# Fitting an antibody to a loop-rich site on a Streptomyces protein

This site on a secreted Streptomyces protein poses a mixed chemical problem. Nonpolar prolines and leucines lie among a histidine, positively charged side chains and exposed backbone, so a binder must cover greasy surface without stranding polar groups. All structures and binding outcomes here are computed, not measured.

Target: MKKTVIAALGLALATGSLITAPTASAAQLGAASVDCDTWKSSGAPYTGYAKCTGMLPHPLEAAKVKVTCIDPRGNKWEIYGKAVGNGKTSSAKCSDNPNVGIYKVGVERVRL

Starting antibody Fv: VH: EVTLKESGPALVKPTQTLTLTCTFSGFSLNTDPHAVGWIRQPPGKALEWLANISLLDFKRYNPSLKNRLTISKDTSKNQVVLTMTNMDPVDTATYYCARIGDEGRMVWGQGTMVTVSS VL: DIQMTQSPSSLSASVGDRVTITCLASEDIQDYLAWYQQKPGKAPKLLIYAADKLESGVPSRFSGSGSGTDYTLTISSLQPEDFATYYCQQSGDYSITFGGGTKVEIK

Folding the sequences together gives this model.
Amino acid sequence: MKKTVIAALGLALATGSLITAPTASAAQLGAASVDCDTWKSSGAPYTGYAKCTGMLPHPLEAAKVKVTCIDPRGNKWEIYGKAVGNGKTSSAKCSDNPNVGIYKVGVERVRL
Amino acid sequence: EVTLKESGPALVKPTQTLTLTCTFSGFSLNTDPHAVGWIRQPPGKALEWLANISLLDFKRYNPSLKNRLTISKDTSKNQVVLTMTNMDPVDTATYYCARIGDEGRMVWGQGTMVTVSS
Amino acid sequence: DIQMTQSPSSLSASVGDRVTITCLASEDIQDYLAWYQQKPGKAPKLLIYAADKLESGVPSRFSGSGSGTDYTLTISSLQPEDFATYYCQQSGDYSITFGGGTKVEIK
């Protein structure tokens, strides 16, 4: 299982915005460390998975697995799983065809 | 304890804009990971979600009504405001505001009846 | 948009009867399903959240079940105070959709 940590680096890197930290804003609450795991099935039909923790609770924030699929000819396309909350697994299956594999598994965080 | 109260006009003429204010207590949209939403219910009919606004100022609207709705918040006053344009008699309903909490759990205000007629 | 189909639209039952109400979602809502009771002239009251979790202070005769797209509210022994309209509510796509409601009448 490969762990992908999606931190809100933009808010953390904006140390100049620490002036706003004493008066916690919506943006500062979203800066909390988000910890995401991504993985793929060991066999066909190849499926990508993502599970995140540390997001704002349902229904404020969600994550979708982002799977880059690849066919035997080298064509790539992206598919997304459903948006899910903390501790839930988002999944996306590339194809029922066992010759379609996964090039990459990522995560897209959605603020709602 | 969480409470919400709707305020606004009881009577609106067709084509006018409705402005409703939800004043709440027991939580803050500046610090608490919640949303406030608006739901309406025509007399004798089902509940219909209109819009919500989150702590993060993200706004979501019912797609069938999105061109008529605007939601905003004033966190310093613990208020959420809904504006609905071009009112029509079919928009006659009880309008509720609600706090949307963890797992989508809603705490409802008492509702305010809005009648749209000439 | 996720559509919620709630059935039946109304029913009549006797005190003590077991009552079931169903909601079908047009797609998987991940157990983000709530049940509300509404009495005439009142705001809806939360009964069940997360498909099967009983809200504090709600009588244990109310229970929720189901997963995926199919969800059920059960009243194990109907009481006179259960005369009301019941609504399901989904938030699985992070928007909100209500079922059409079920009016429960006591015979």
């Amino acid at each position: 299982m490969k762990k992908t940590v999606i931190a809100a680096l933009g808010l953390a890197l904006a140390t100049g915005s620490l002036i706003t930290a004493p008066t916690a804003s919506a943006a500062q609450l979203g800066a909390a460390s988000v910890d995401c795991d991504t993985w793929k099935s060991s066999g066909a039909p190849y499926t990508g998975y993502a599970k995140c923790t540390g997001m704002l609770p349902h229904p404020l924030e969600a994550a979708k697995v982002k799977v880059t699929c690849i066919d035997p000819r080298g064509n790539k396309w992206e598919i997304y799983g459903k948006a899910v909350g903390n501790g839930k697994t988002s999944s996306a299956k590339c194809s029922d065809n066992p010759n379609v594999g996964i090039y990459k598994v990522g995560v897209e965080r959605v603020r709602l | 304890e969480v409470t919400l109260k709707e305020s606004g006009p009881a009577l609106v003429k067709p084509t006018q804009t409705l402005t409703l204010t939800c004043t709440f207590s027991g939580f803050s949209l500046n610090t608490d990971p919640h949303a406030v939403g608006w739901i309406r219910q025509p007399p004798g009919k089902a509940l219909e979600w209109l819009a919500n606004i989150s702590l993060l100022d993200f706004k979501r609207y019912n797609p069938s009504l999105k061109n008529r709705l605007t939601i905003s918040k004033d966190t310093s006053k613990n208020q959420v405001v809904l504006t609905m344009t071009n009112m029509d008699p079919v928009d006659t309903a009880t309008y509720y505001c609600a706090r949307i909490g963890d797992e989508g759990r809603m705490v409802w205000g008492q509702g305010t009846m809005v009648t749209v007629s000439s | 948009d996720i559509q919620m189909t709630q059935s039946p639209s109304s029913l009549s039952a006797s005190v003590g009867d077991r009552v079931t109400i169903t909601c079908l979602a047009s797609e998987d809502i991940q157990d983000y399903l709530a049940w509300y009771q509404q009495k005439p002239g009142k705001a809806p009251k939360l009964l069940i959240y997360a498909a099967d979790k009983l809200e504090s202070g709600v009588p244990s005769r109310f229970s929720g079940s189901g997963s995926g797209t199919d969800y059920t509210l059960t009243i194990s022994s109907l009481q006179p105070e259960d005369f009301a309209t019941y609504y399901c509510q989904q938030s699985g796509d992070y928007s909100i959709t209500f079922g059409g409601g079920t009016k429960v009448e006591i015979k």

Binder residues are labelled heavy or light and numbered sequentially along each chain. Each round is compared with the current lead, initially the starting antibody. Edits come in pairs, so neither can take sole credit or blame.

## Round 1

Q: Do heavy His34Leu and heavy Leu56Ile improve, impair or maintain binding?

A: They likely impair it. In the current lead, heavy His34 grazes target Leu60, and heavy Leu56 in CDR-H2 rests against target Ala26, Leu56 and Arg111. The variant cannot be placed reliably, leaving the cause unclear.

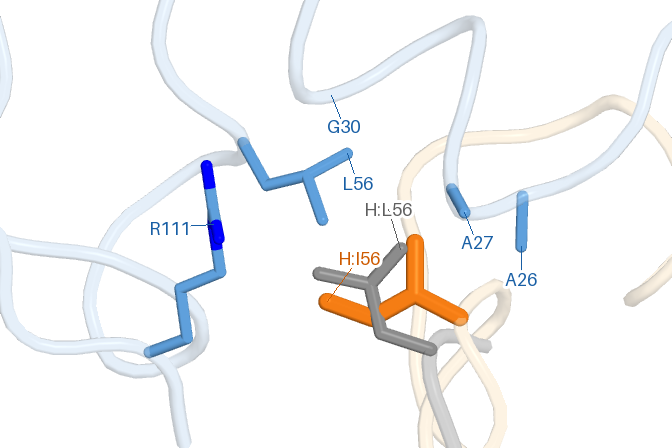
Heavy Leu56Ile, old side chain gray and new orange, with target Ala26, Leu56 and Arg111 in blue. Here and below, any dashes link polar atoms that lie close in one sampled model; the discussion ignores those that don't recur across predictions.

## Round 2

Q: Are light Glu27Tyr and light Ser91Glu expected to increase affinity?

A: No; a large decrease is expected. The new geometry is uncertain, but tyrosine cannot keep light Glu27's salt bridge to target Lys82, and glutamate may disturb light Ser91's hydrogen bonds with target His58.

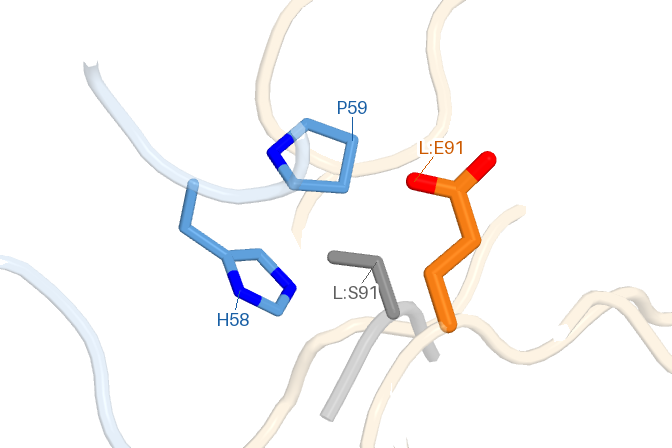
Light Ser91Glu beside target His58 and Pro59.

## Round 3

Q: How do heavy Phe58Val and light Tyr94Gly change affinity?

A: They probably raise it greatly, and both carry forward. Valine keeps phenylalanine's contact with target Arg111 but releases target Leu112. Glycine in CDR-L3 gives up tyrosine's broad packing and its hydrogen bond to target Gly85.

Light Gln30 and Ser91 also lose hydrogen bonds, while heavy Leu55 and Leu56 reach target Leu60, and heavy Arg60 bonds to the backbone of target Leu112. Removing bulk may let the antibody settle into a better fit.

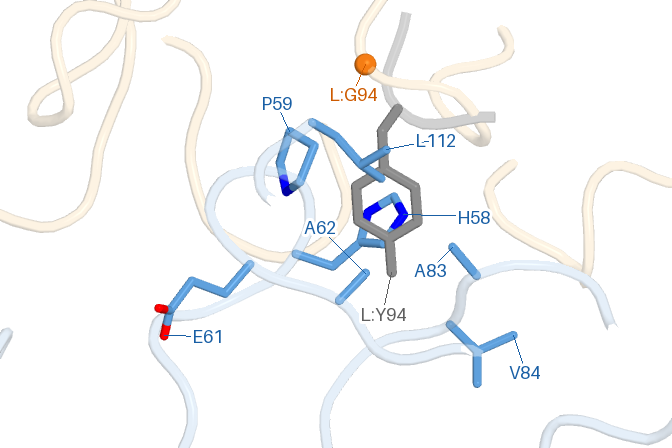
Light Tyr94Gly among target His58, Pro59, Ala62, Ala83 and Leu112.

## Round 4

Q: Does binding get worse or better with heavy Arg60Leu and light Tyr32Asp?

A: Much worse, most likely. No dependable arrangement emerges. Leucine cannot reproduce arginine's hydrogen bond to target Leu112, and aspartate lacks the ring that light Tyr32, in CDR-L1, lays against target His58 and Lys88.

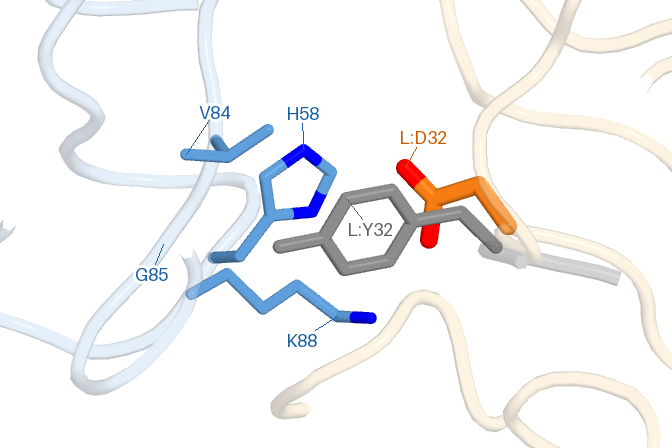
Light Tyr32Asp, overlaid on the earlier design's pose, with target His58, Val84, Gly85 and Lys88.

## Round 5

Q: Do light Glu27Asp and light Tyr32Asp improve, impair or maintain binding?

A: They likely impair it severely. The new contacts are uncertain, but the shorter acid at light 27 may struggle to reach target Lys82. Tyrosine's packing and its bond to the backbone of target Gly85 seem hard to replace with charge.

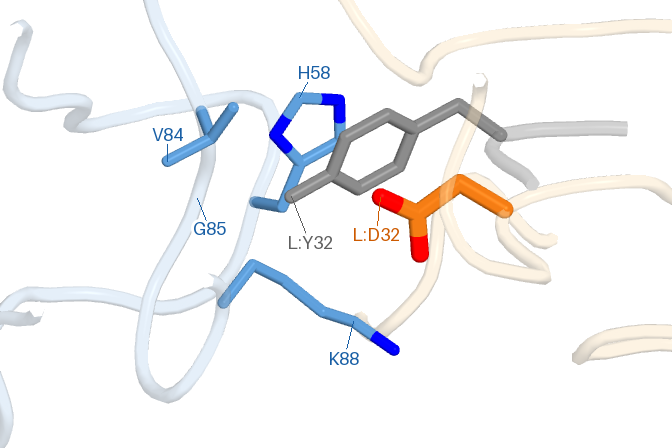
Light Tyr32Asp near target His58, Val84, Gly85 and Lys88.

## Round 6

Q: Are light Gln30Asp and light Ser91Thr expected to increase affinity?

A: No; a large drop is expected. Aspartate keeps glutamine's contacts with target Val84 and Lys88 but leaves target Lys82, which light Asp28 picks up. Threonine gains a backbone hydrogen bond to target His58 as light Gly92 loses one. These trades do not explain so large a drop.

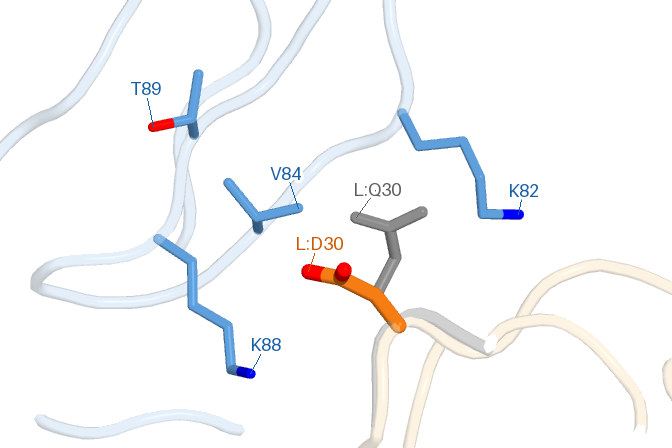
Light Gln30Asp with target Lys82, Val84 and Lys88.

## Round 7

Q: How do heavy Arg60Gln and heavy Gly101Met change affinity?

A: They probably lower it. Glutamine loses arginine's hydrogen bond to the backbone of target Leu112, perhaps for lack of reach. Methionine in CDR-H3 only skims target His58 and Pro59, as glycine does.

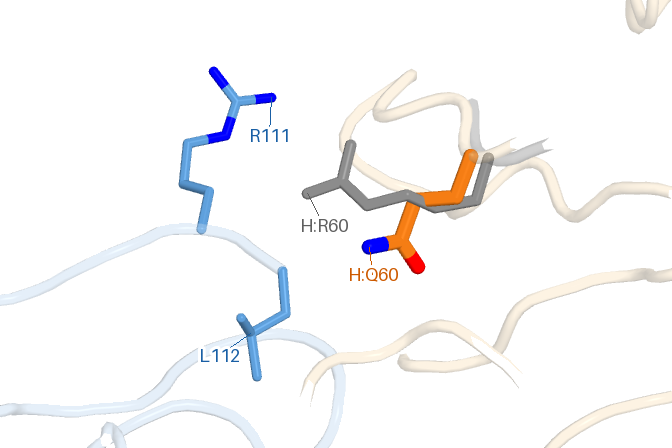
Heavy Arg60Gln beside target Arg111 and Leu112.

## Round 8

Q: Does binding get worse or better with heavy Leu55Phe and light Gly92Met?

A: Far worse, most likely. Phenylalanine keeps target Leu60 and adds target Leu56, while methionine adds target Lys82. However, heavy Leu56 loses target Leu60 and light Gln30 loses target Lys82, suggesting that the larger side chains displace their neighbours.

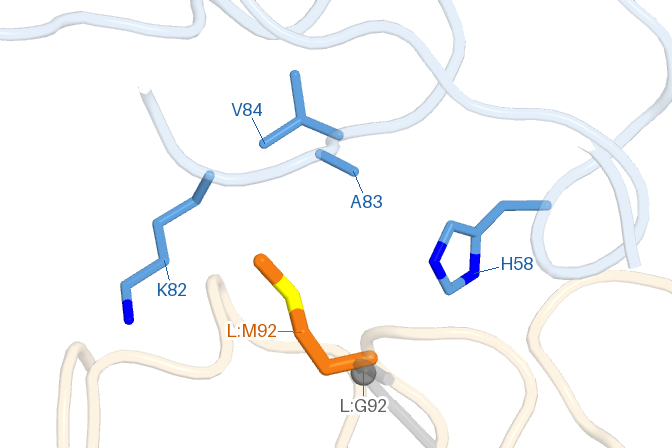
Light Gly92Met with target His58, Lys82, Ala83 and Val84.

## Round 9

Q: Do heavy His34Thr and light Ser91His improve, impair or maintain binding?

A: They likely improve it, and this variant becomes the current lead. Heavy 34 still only brushes target Leu60. Light His91 hydrogen-bonds to target His58, which serine scarcely reaches in the previous lead. The longer polar side chain may outweigh the loss of light Gly92's backbone bond to that residue.

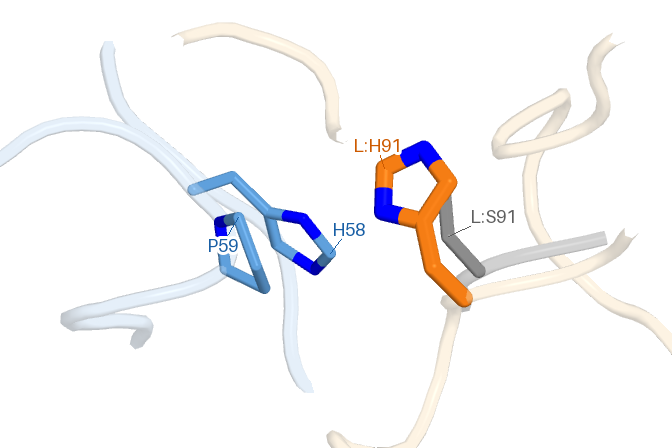
Light Ser91His beside target His58 and Pro59.

## Round 10

Q: Are heavy Leu55Phe and heavy Asp102Lys expected to increase affinity?

A: No; a steep decrease is expected. Phenylalanine gains packing against target Leu56 and Leu60, but heavy Leu56 loses target Leu56, and heavy Pro33 loses target Pro57. Lysine keeps aspartate's contact with target Pro57 while reversing the charge. Crowding, charge or both could be responsible.

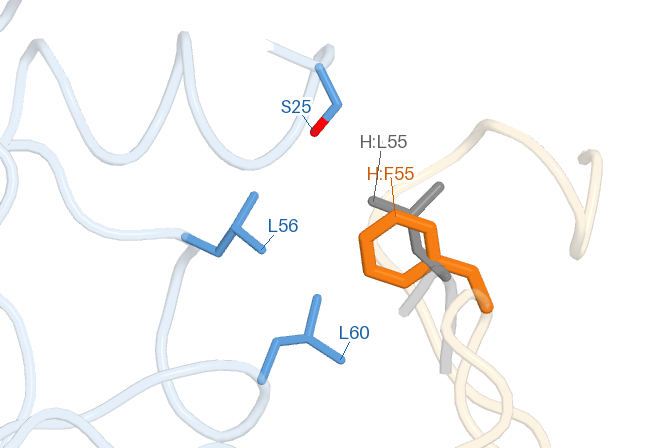
Heavy Leu55Phe near target Ser25, Leu56 and Leu60.

## Round 11

Q: How do heavy Pro33Glu and light Tyr32Asn change affinity?

A: They probably lower it sharply. In the current lead, heavy Pro33 meets target Pro57, and light Tyr32 covers target His58, Val84 and Lys88. Polar replacements plausibly pack less well than these rings, though the modelled complex is too uncertain to tell.

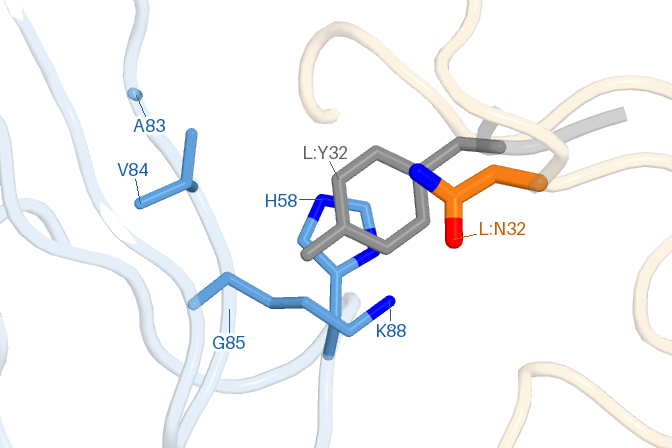
Light Tyr32Asn with target His58, Val84, Gly85 and Lys88.

## Round 12

Q: Does binding get worse or better with heavy Leu56Phe and heavy Gly101Ser?

A: Most likely neither, so the current lead stays. Phenylalanine keeps leucine's partners and adds target Ala26, Leu60 and Glu61, while serine remains marginal. Heavy Leu55 gains target Leu29, but heavy Pro33 loses target Pro57, so the changes may cancel.

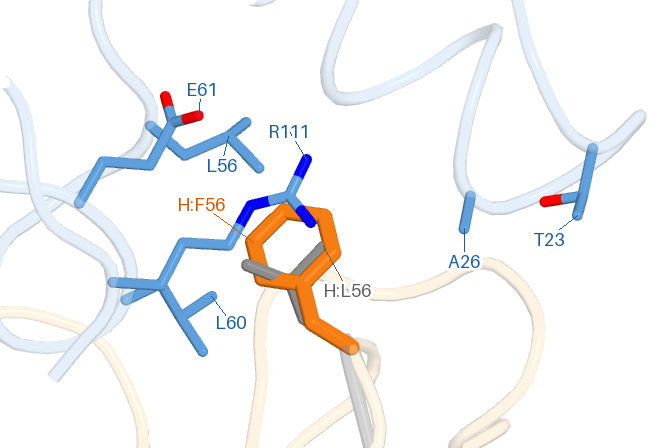
Heavy Leu56Phe among target Ala26, Leu56, Leu60, Glu61 and Arg111.

## Round 13

Q: Do heavy Thr31Tyr and light Asp28Glu improve, impair or maintain binding?

A: They likely maintain it, and neither is kept. Tyrosine just reaches target Ala24, where threonine has no stable contact, and either acid merely grazes target Lys82. Both side chains appear peripheral.

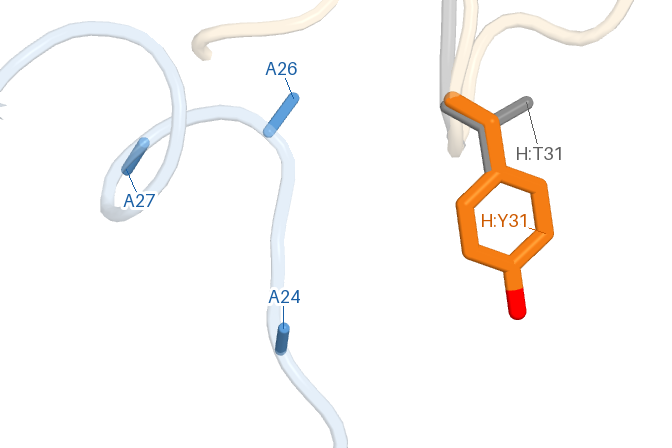
Heavy Thr31Tyr near target Ala24, Ala26 and Ala27.

## Round 14

Q: Are heavy Arg60Val and light Gly94Ile expected to increase affinity?

A: No; a large decrease is expected. Valine loses arginine's hydrogen bond to target Leu112. Isoleucine and heavy Val58 now press against that residue, and heavy Ser54 bonds to its backbone, but these seem poor substitutes for arginine and the room glycine leaves.

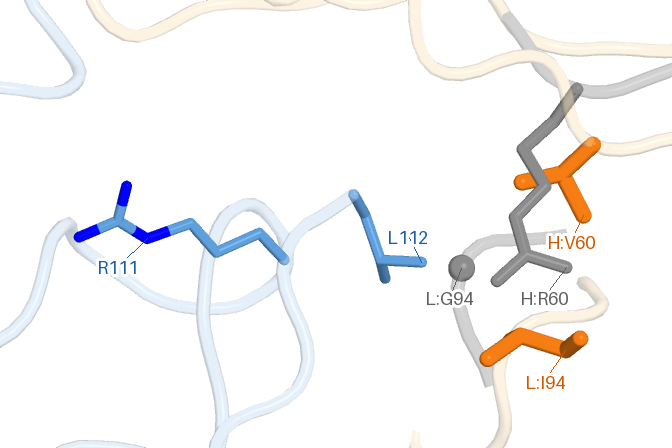
Heavy Arg60Val and light Gly94Ile with target Arg111 and Leu112.

## Round 15

Q: How do heavy Pro33Phe and light Gly94Met change affinity?

A: They probably lower it greatly. Phenylalanine keeps target Pro57 and adds target Leu29 and Leu56. Methionine touches much that glycine does not, including target His58, Pro59 and Ala62. Added contacts do not explain the loss, although refilling the space opened in round 3 may hinder the fit.

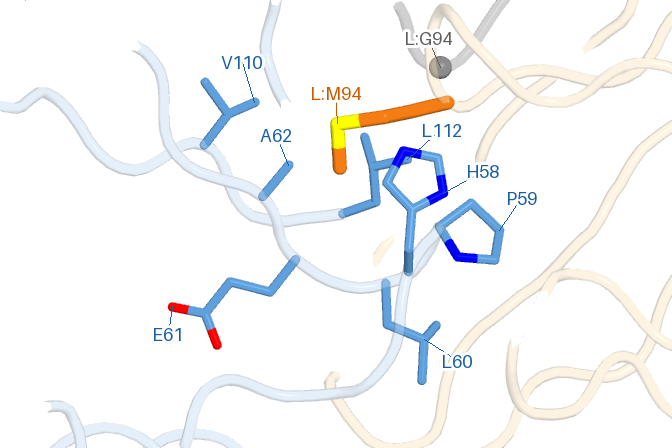
Light Gly94Met among target His58, Pro59, Ala62 and Leu112.

## Round 16

Q: Does binding get worse or better with light Gly92Gln and light Ile96Phe?

A: Better, most likely, and both carry forward. Where glycine makes only glancing contact, light Gln92 lies against target Lys82, makes a backbone hydrogen bond to target His58 and bonds to the backbone of target Ala83. Its amide offers polar bonding that methionine in round 8 lacks. Phenylalanine reaches target Pro59, which isoleucine misses, and aromatic rings generally pair well with proline.

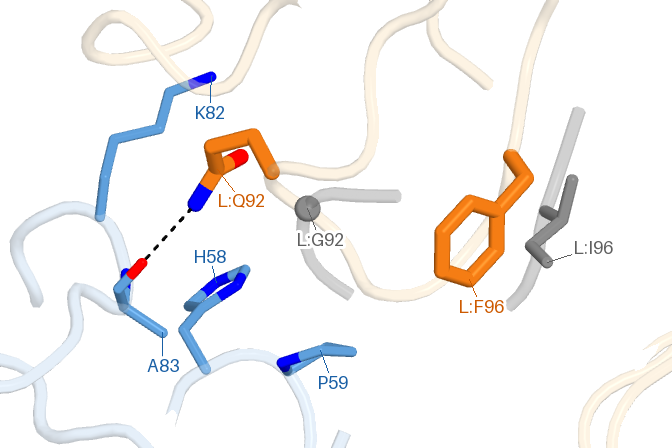
Light Gly92Gln and light Ile96Phe with target His58, Pro59, Lys82 and Ala83.

## The resulting design

The round 16 variant is the overall best, with predicted binding far better than the start's. It carries heavy His34Thr and Phe58Val, plus light Ser91His, Gly92Gln, Tyr94Gly and Ile96Phe.

Final antibody Fv: VH: EVTLKESGPALVKPTQTLTLTCTFSGFSLNTDPTAVGWIRQPPGKALEWLANISLLDVKRYNPSLKNRLTISKDTSKNQVVLTMTNMDPVDTATYYCARIGDEGRMVWGQGTMVTVSS VL: DIQMTQSPSSLSASVGDRVTITCLASEDIQDYLAWYQQKPGKAPKLLIYAADKLESGVPSRFSGSGSGTDYTLTISSLQPEDFATYYCQQHQDGSFTFGGGTKVEIK

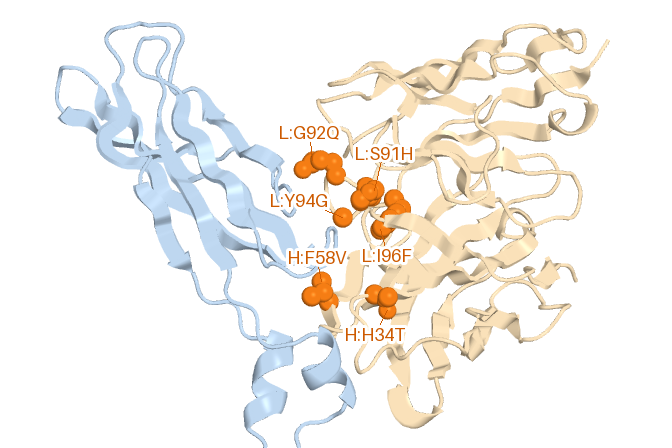
The final complex, target pale blue and binder pale orange, with side chains changed from the start as orange spheres.

## What this target wants

The predictions favor surrounding the target's Pro57, His58 and Pro59 loop with rings and hydrogen-bond partners. Heavy Pro33 and Asp102 meet the first proline, and heavy Ile100 and light Phe96 the second. Light Tyr32, light His91 and the backbones of light Gln92 and heavy Glu103 engage the histidine.

Along target Lys82 to Lys88, they favor a long acid at light 27, glutamines at light 30 and 92, and tyrosine at light 32. Near target Arg111 and Leu112, they favor a nonpolar residue at heavy 56, compact valine at heavy 58, arginine at heavy 60 and glycine at light 94.

Although paired edits make each inference tentative, the predictions argue against small polar replacements for light Tyr32, shortening heavy Arg60, phenylalanine at heavy 55 and bulk at light 94. Extra contacts alone do not mean stronger predicted binding, especially when neighbouring residues lose theirs.